The target was the ECs1072 family phage-associated protein from Pantoea.

Target sequence: MTIAPDRESRLFETIYKNVLSALGMPGVTRFGSTLKAYVTYRTLIIFKLDLMLYDYKEKNDPFRFTLRGRAALDSFLFNYKGITFDKTATLTLHEVLTLLAPEIQTYQIPNDVMQLLKKKPEFSFEPFERSFSASQPDFFGTEWDPELLDRQYR

Starting minibinder sequence: MKEIEKEKGKKYEKKVIESIKKQNLSKKELKSLLKILQYVIKLIEEDNIDVLVTKDGIPFGKENFKEMVKFVKELIKKK

Structure prediction before any mutation:
């Protein structure tokens, strides 16, 4: 990843706003630590997806002739999971994240980006995995804007 | 003063409800949203906090989320 850290931080912030909206909390800035960590970790997962797709686009279509928005995801799923384009067109965000869970889990966010994000009081990267229940909801489609990164760079 | 803040919170709640209406969600999507809102209530309770606050200082809380849950349940029934 060669994006400047402050650009990646702004991407994370925009995703965070989208997640808040999807969770029924548009524009909320003060809330408790458990809820804050939950929103932060949902954002982190979507952030990793966007960064993975950015890397994929930079390698395979740096001028963005074809790999824009959803098409980049469809191409990525075909290349890494063998899923055909007719099948990828119907996948929900939650299904996409499920299919890519190994890749997302292992994706390394640059340390300078993480240090910048950890300084921001609105985010909580506390170890959260111990407290989530099995009943937590699926990811909702409005949490992810597949064209966001394309607009921010242009 | 408290009544003014409750009124602002109700206006915020109504704005969120109108946003949900505009999305014209399917029954399956409404059930997913219901689970989301119920989980948010659970996390608010775990934090033991009565009130969330927007950037503009508008307070709303668990009771507002309960009203949103009620609204979504009514939408599911009508689908």
């Amino acid at each position: 990843m060669t994006i400047a850290p402050d650009r990646e931080s702004r991407l994370f912030e925009t995703i965070y706003k989208n997640v808040l909206s999807a969770l029924g909390m548009p524009g909320v800035t003060r809330f408790g630590s458990t809820l804050k960590a939950y929103v932060t970790y949902r954002t982190l997962i979507i952030f990793k997806l966007d960064l993975m797709l950015y890397d994929y686009k930079e390698k395979n279509d740096p001028f963005r002739f074809t790999l824009r928005g959803r098409a980049a995801l469809d191409s990525f799923l075909f290349n890494y999971k063998g899923i055909t384009f007719d099948k990828t067109a119907t996948l929900t965000l939650h299904e996409v994240l499920t299919l890519l869970a190994p890749e997302i889990q292992t994706y390394q966010i640059p340390n300078d980006v993480m240090q910048l994000l950890k300084k921001k009081p609105e985010f909580s990267f506390e170890p959260f995995e111990r407290s989530f229940s099995a009943s937590q909801p699926d990811f909702f489609g409005t949490e992810w804007d597949p064209e966001l990164l394309d607009r921010q760079y242009r | 003063m408290k009544e003014i803040e409750k009124e602002k919170g109700k206006k915020y709640e109504k704005k969120v409800i109108e946003s949900i209406k505009k999305q014209n969600l399917s029954k399956k999507e409404l059930k997913s949203l219901l689970k989301i809102l119920q989980y948010v209530i659970k996390l608010i309770e775990e934090d033991n906090i009565d009130v969330l606050v927007t950037k503009d200082g508008i307070p709303f809380g668990k009771e507002n989320f309960k009203e949103m849950v009620k609204f979504v349940k009514e939408l599911i029934k009508k689908k």

All structures and binding outcomes described here were predicted computationally rather than measured.

## Design 1

Swapping in Y12F+Y39V+T54H+F65M made the starting design a far weaker predicted binder. Without its hydroxyl, binder F12 lost the hydrogen bond to the backbone of target P26. The small V39 still reached target Y38 and P137 but gave up F132, S135 and Q136. Either loss could have contributed, and the starting design remained the current lead.

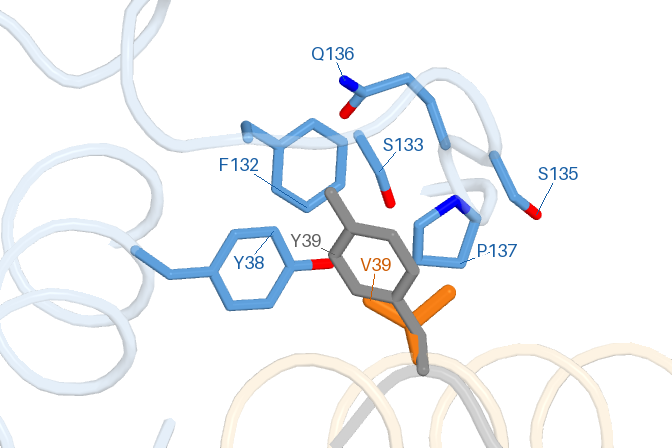
Y39V near target Y38, F132 and P137, with the old side chain gray, the new one orange and target residues blue. Each close-up shows one of several predicted models, with close polar atoms joined by dashes; the discussion ignores those that don't recur across predictions.

## Design 2

For Q23M+Y39R+K42Y+E46Y, the prediction was a loss of affinity. The binder's new Y42 and Y46 rested against target F132 and T34, respectively, but R39 lacked the old ring's contacts with target S135 and Q136. The added aromatics apparently did not compensate.

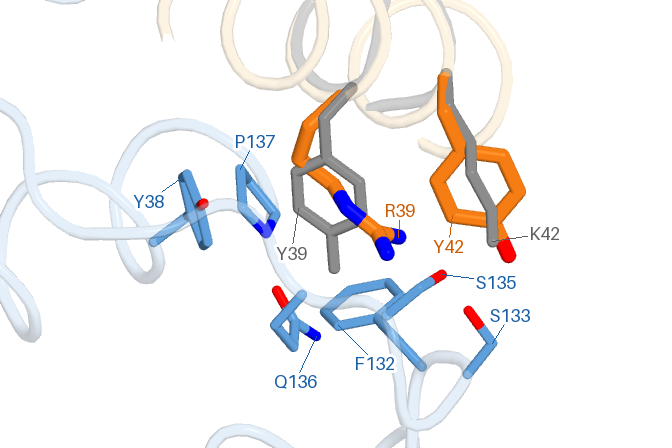
Y39R+K42Y beside target Y38, F132, S135 and P137.

## Design 3

Between the current lead and E29L+V40I+D47I+I49V, the better predicted binder was the lead, by far. The variant could not be placed reliably on the target. Binder D47 had hydrogen-bonded to target T34 and the backbone of S33, T34 and L35. A carboxylate suits the exposed amides at such a helix start, whereas an isoleucine side chain cannot bond to them.

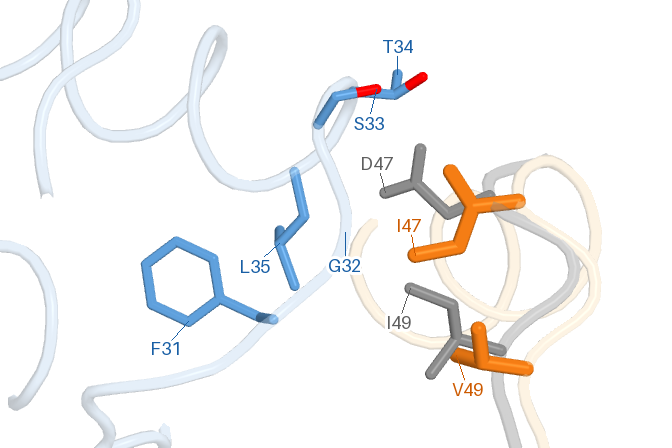
D47I+I49V laid onto the earlier design's pose, beside target F31 to L35.

## Design 4

The D47Q+L52Q+T54V+F65L variant was expected to bind far less tightly than the current lead. Binder Q47 kept a hydrogen bond to target T34 but lost those to the backbone. The polar Q52 also let go of target M25 and L35, greasy side chains well matched to leucine.

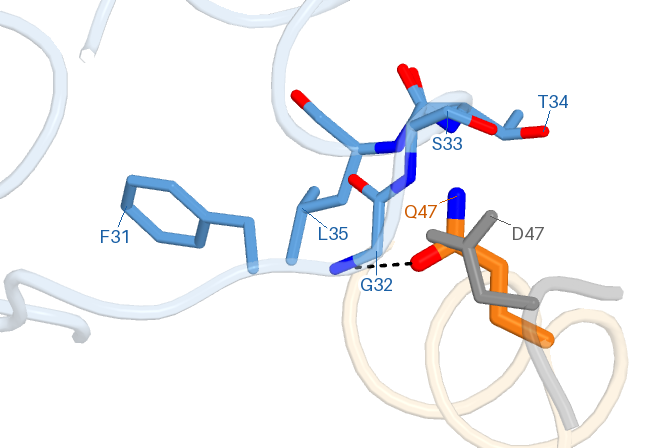
D47Q beside target S33, T34 and L35.

## Design 5

With Y12R+S32A+D47N+V53I, predicted affinity was sharply lowered, and no dependable binding arrangement emerged. Asparagine has roughly the shape of binder D47 without its charge, so the charge may matter. However, the binder also lost Y12, which had held target P26.

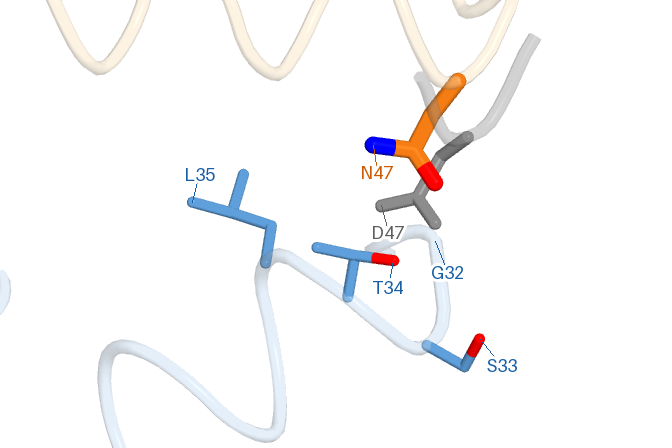
D47N with target G32 to L35.

## Design 6

Next to the current lead, I36V+L37I+L43Y+F60N was predicted to bind much worse, and its placement was uncertain. Binder I36 had contacted target L23, P137 and F140, while binder L43 lay against target L35 and Y38. Shrinking one and enlarging the other may have spoiled the fit of the binder's second helix.

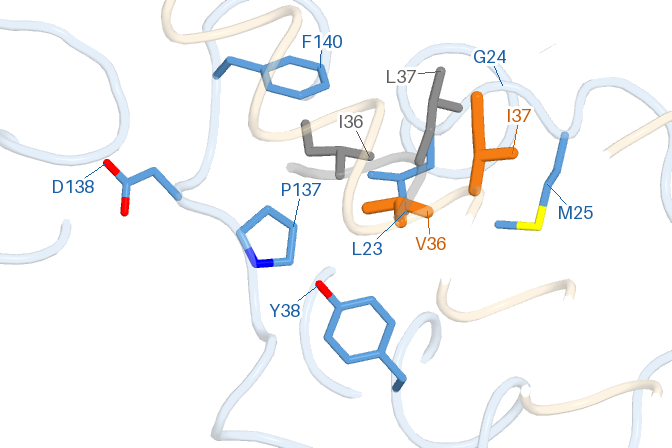
I36V+L37I near target L23, P137 and F140.

## Design 7

Introducing L43Q+D47N+L52V+T54M left a far weaker predicted binder, with no trustworthy model of the complex. Binder L43, D47 and L52 had all met target L35, so this combination plausibly disturbed both packing and hydrogen bonding around that residue.

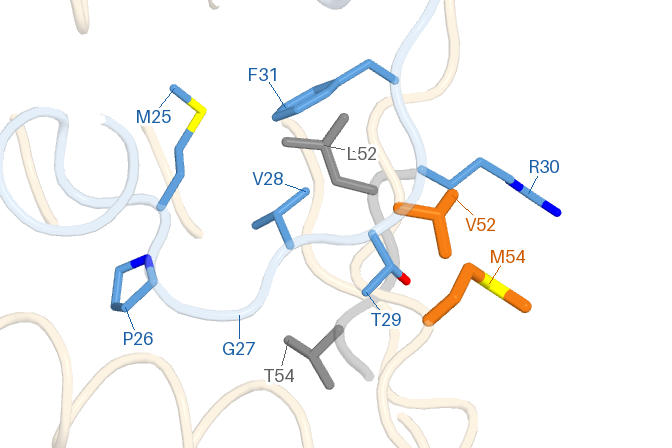
L52V+T54M along target M25 to F31.

## Design 8

The computed outcome for L25I+S32T+D47E+L52Y was a large loss of affinity. Its contacts could not be established. Glutamate lengthened the side chain at binder position 47, and tyrosine added bulk where L52 had fitted against target M25, F31 and L35. Either may have been hard to accommodate.

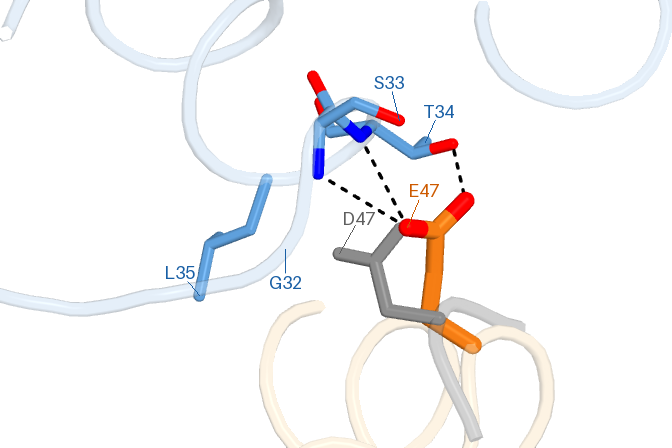
D47E beside target G32 to L35.

## Design 9

Of the current lead and Y39F+T54D+K55E+D56N, the better predicted binder was the variant. Binder F39 kept the tyrosine's contacts with target Y38, F132, S135, Q136 and P137, suggesting that the hydroxyl was dispensable. On the binder's first strand, D54 gained a backbone hydrogen bond to target T29. In the following loop, E55 retained the backbone bond to target G27, while N56 made no lasting contact.

The new acids might also complement nearby target R30, although no salt bridge appeared. No single change could be credited, and all four were carried forward as the current lead.

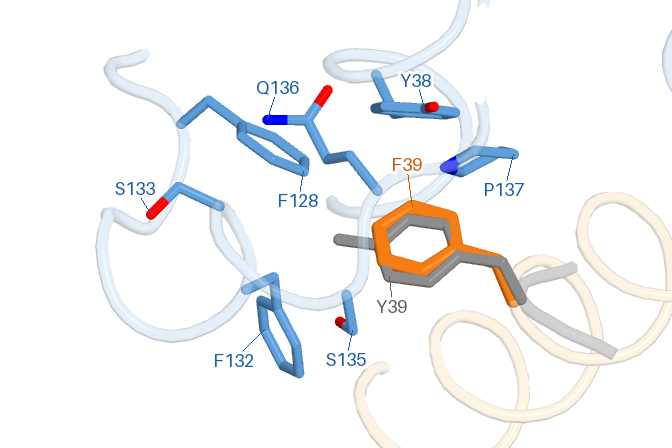
Y39F among target Y38, F132, S135, Q136 and P137.

## Design 10

The L37M+L43F+V53R+F60Y variant was modelled as binding far less tightly than the new lead. Binder F43 kept leucine's partners and added target T34, while R53 preserved the backbone pairing with target T29 and R30. Binder Y60 traded packing against target V28 for a hydrogen bond to the G24 backbone, and binder D47 lost hold of target S33. Crowding by F43 was possible, but the contacts did not clearly explain so large a drop.

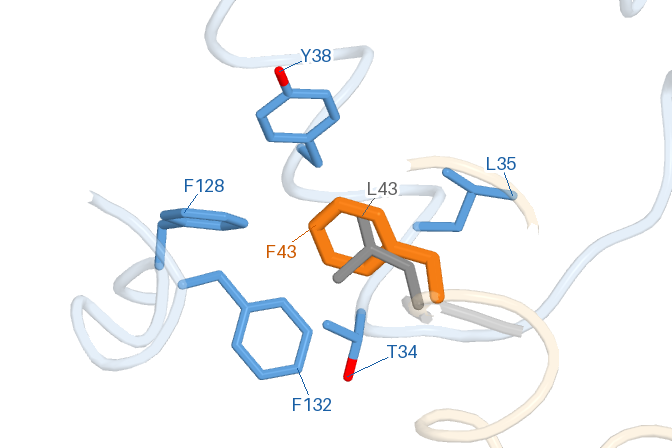
L43F near target T34, L35, Y38 and F132.

## Design 11

With V16I+K42L+E46Y+D47F, computed affinity fell steeply, and the binder found no convincing position. In the current lead, binder K42 hydrogen-bonded to target S135, and binder D47 to the target helix beginning at S33. Neither hydrophobic replacement could supply those side-chain bonds.

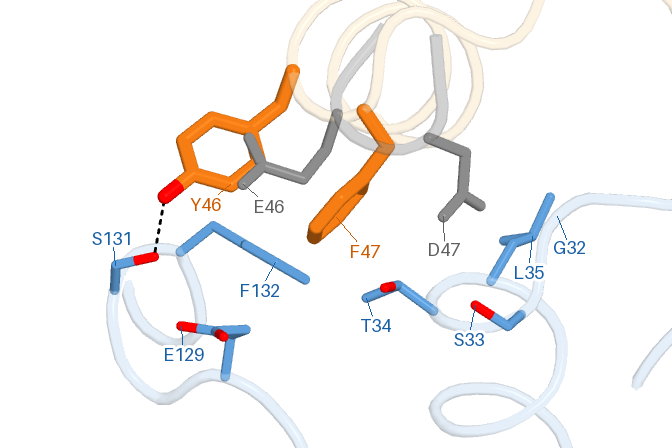
E46Y+D47F near target S33, T34, L35 and F132.

## Design 12

Compared with the current lead, Q23M+K28R+S32T+L33M was predicted to bind better. M23 on the binder's first helix and M33 on its second both gained contact with target F140. Binder T32 kept the contact serine had made with that ring and L25 regained its own, while R28 only grazed target T92 and E95.

Flexible, nonpolar methionines fit well around aromatic rings, so fuller enclosure of target F140 was a plausible cause. All four changes passed together into the current lead.

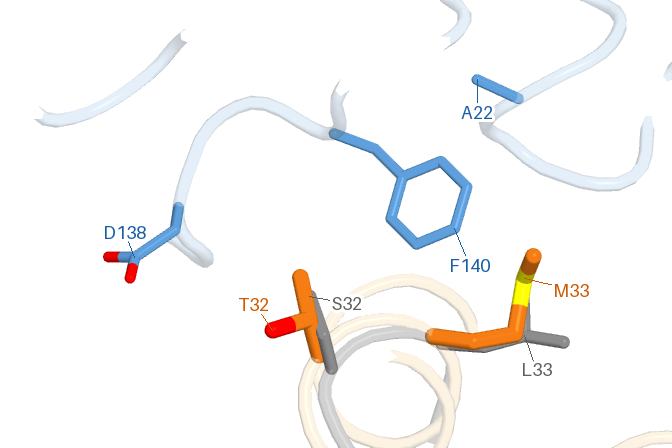
S32T+L33M near target A22, D138 and F140.

## Design 13

Swapping in L25M+I36F+E46R+D47E gave a much weaker predicted binder. Binder R46 gained a salt bridge with target E129, but E47 lost the bond to the target L35 backbone. The bulkier F36 reached target M25 and Y38 while leaving F140, which binder E29 also released. The new interactions seemingly failed to repay those lost.

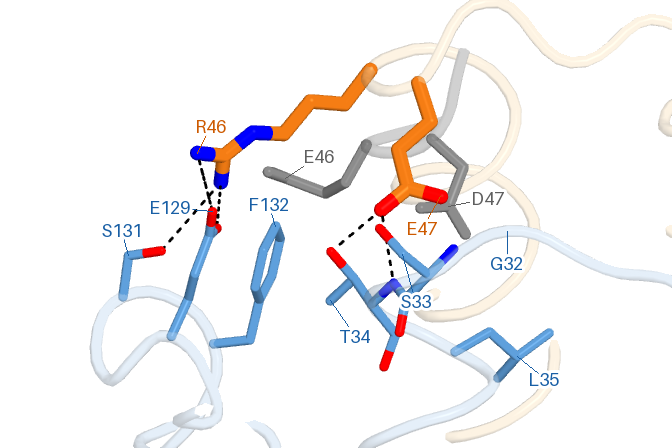
E46R+D47E near target T34, L35, E129 and S131.

## Design 14

For E29R+D47E+E55Q+F65Y, a large loss of affinity was predicted. Binder R29 only brushed target F140, where glutamate had packed, and Y65 moved from target M25 to G24. Here E47 retained aspartate's hydrogen bonds, so broken bonds at that position could not explain the result.

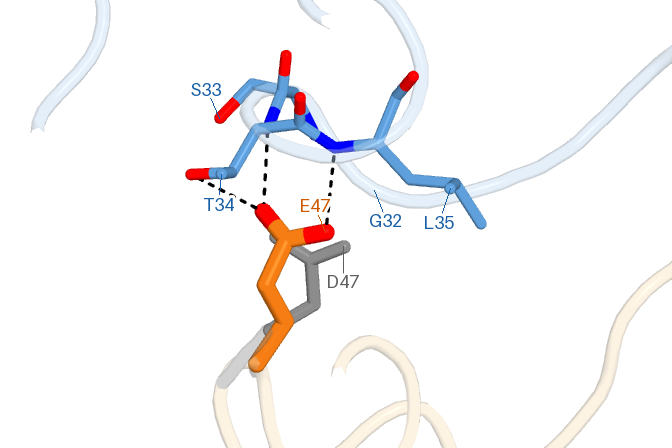
D47E with target G32, S33, T34 and L35.

## Design 15

Between the current lead and M23F+E46D+L52Y+F65Y, the prediction strongly favored the lead, leaving the variant's docking unresolved. Binder L52 had touched target V28 and F31, and binder F65 had touched target M25. Larger, more polar tyrosines may have suited these nonpolar partners poorly.

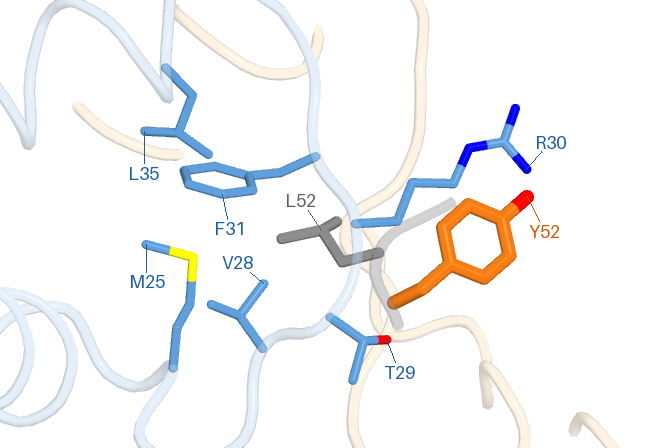
L52Y near target M25, V28 and F31.

## Design 16

The E29R+F39V+L43V+L52E variant was expected to bind far less tightly than the current lead and yielded no reliable complex. Valines at binder positions 39 and 43 offered less surface to target Y38 and F132, while E52 would have brought a charge beside target V28 and F31.

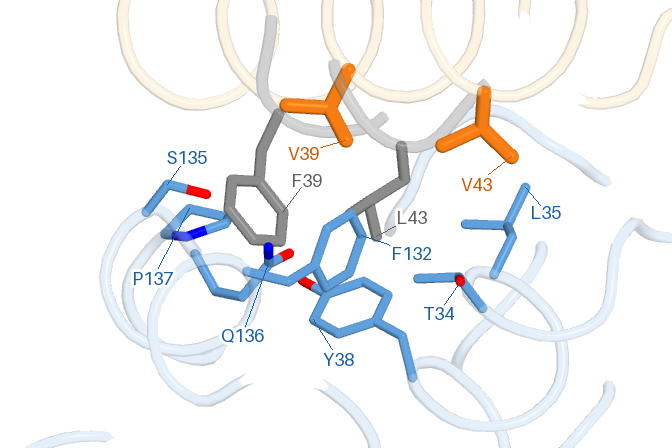
F39V+L43V near target L35, Y38, F132 and P137.

## Design 17

With L25I+I36V+V40W+D47Q, predicted affinity was greatly lowered, and the binding geometry was unclear. Tryptophan may have been too large where binder V40 met target M25, and Q47 removed the charge facing the start of the target helix.

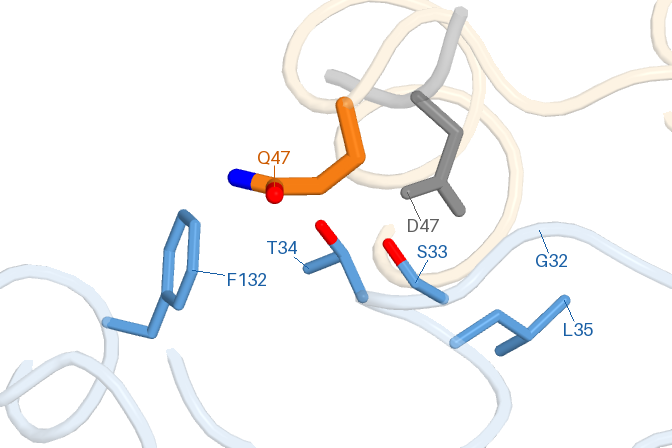
D47Q laid onto the earlier design's pose, beside target G32 to L35.

## Design 18

Next to the current lead, R28Q+E29V+L52D+F65R bound worse in the prediction, and the binder shifted. Its D52 formed backbone bonds with target T29 and R30 but lost leucine's packing against V28 and F31. Binder V29 left target F140, and binder Y12 and V16 released target P26. New contacts from binder K35 to target S135, Q136 and P137 apparently did not make up the difference.

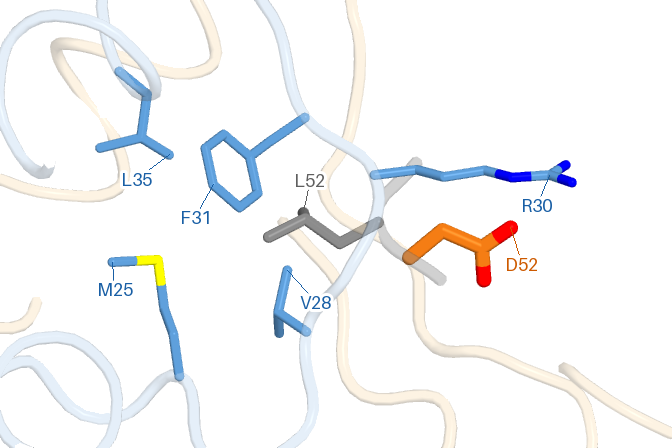
L52D near target V28, R30 and F31.

## What the predictions favor

Design 12 was the best overall, combining Y39F+T54D+K55E+D56N with Q23M+K28R+S32T+L33M. It was predicted to bind far better than the start, with a confidently modelled interface.

Final sequence: MKEIEKEKGKKYEKKVIESIKKMNLSKRELKTMLKILQFVIKLIEEDNIDVLVDENGIPFGKENFKEMVKFVKELIKKK

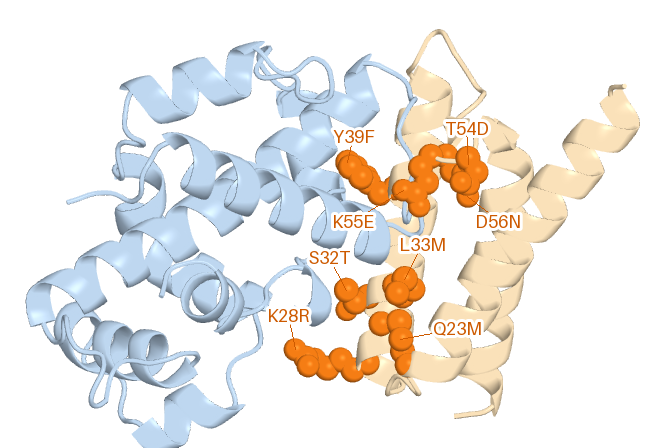
The final complex, with the target pale blue, the binder pale orange and side chains that differ from the start as orange spheres.

Because changes always came in groups, preferences at single positions are inferences. Along the binder's second helix, the predictions favor an aromatic ring at 39 against target Y38, F132 and P137, with moderately sized aliphatic residues at 36, 40 and 43. They also favor surrounding target F140 with binder methionines at 23 and 33, supported by L25, E29 and T32.

The favored polar contacts run from binder D47 to the start of the target's S33 helix, from binder Y12 to target P26, and from binder K42 to target S135. Binder residues 53 to 55 pair through backbone bonds with the target loop from G27 to R30, while nonpolar binder L52, F60 and F65 cover target M25, V28 and F31.

Above all, the predictions argue against replacing binder D47, since every design that did so fared far worse, even with asparagine or glutamate. They also discourage removing the ring at 39, resizing 36, 40 or 43, and placing polar groups at 52 or 65.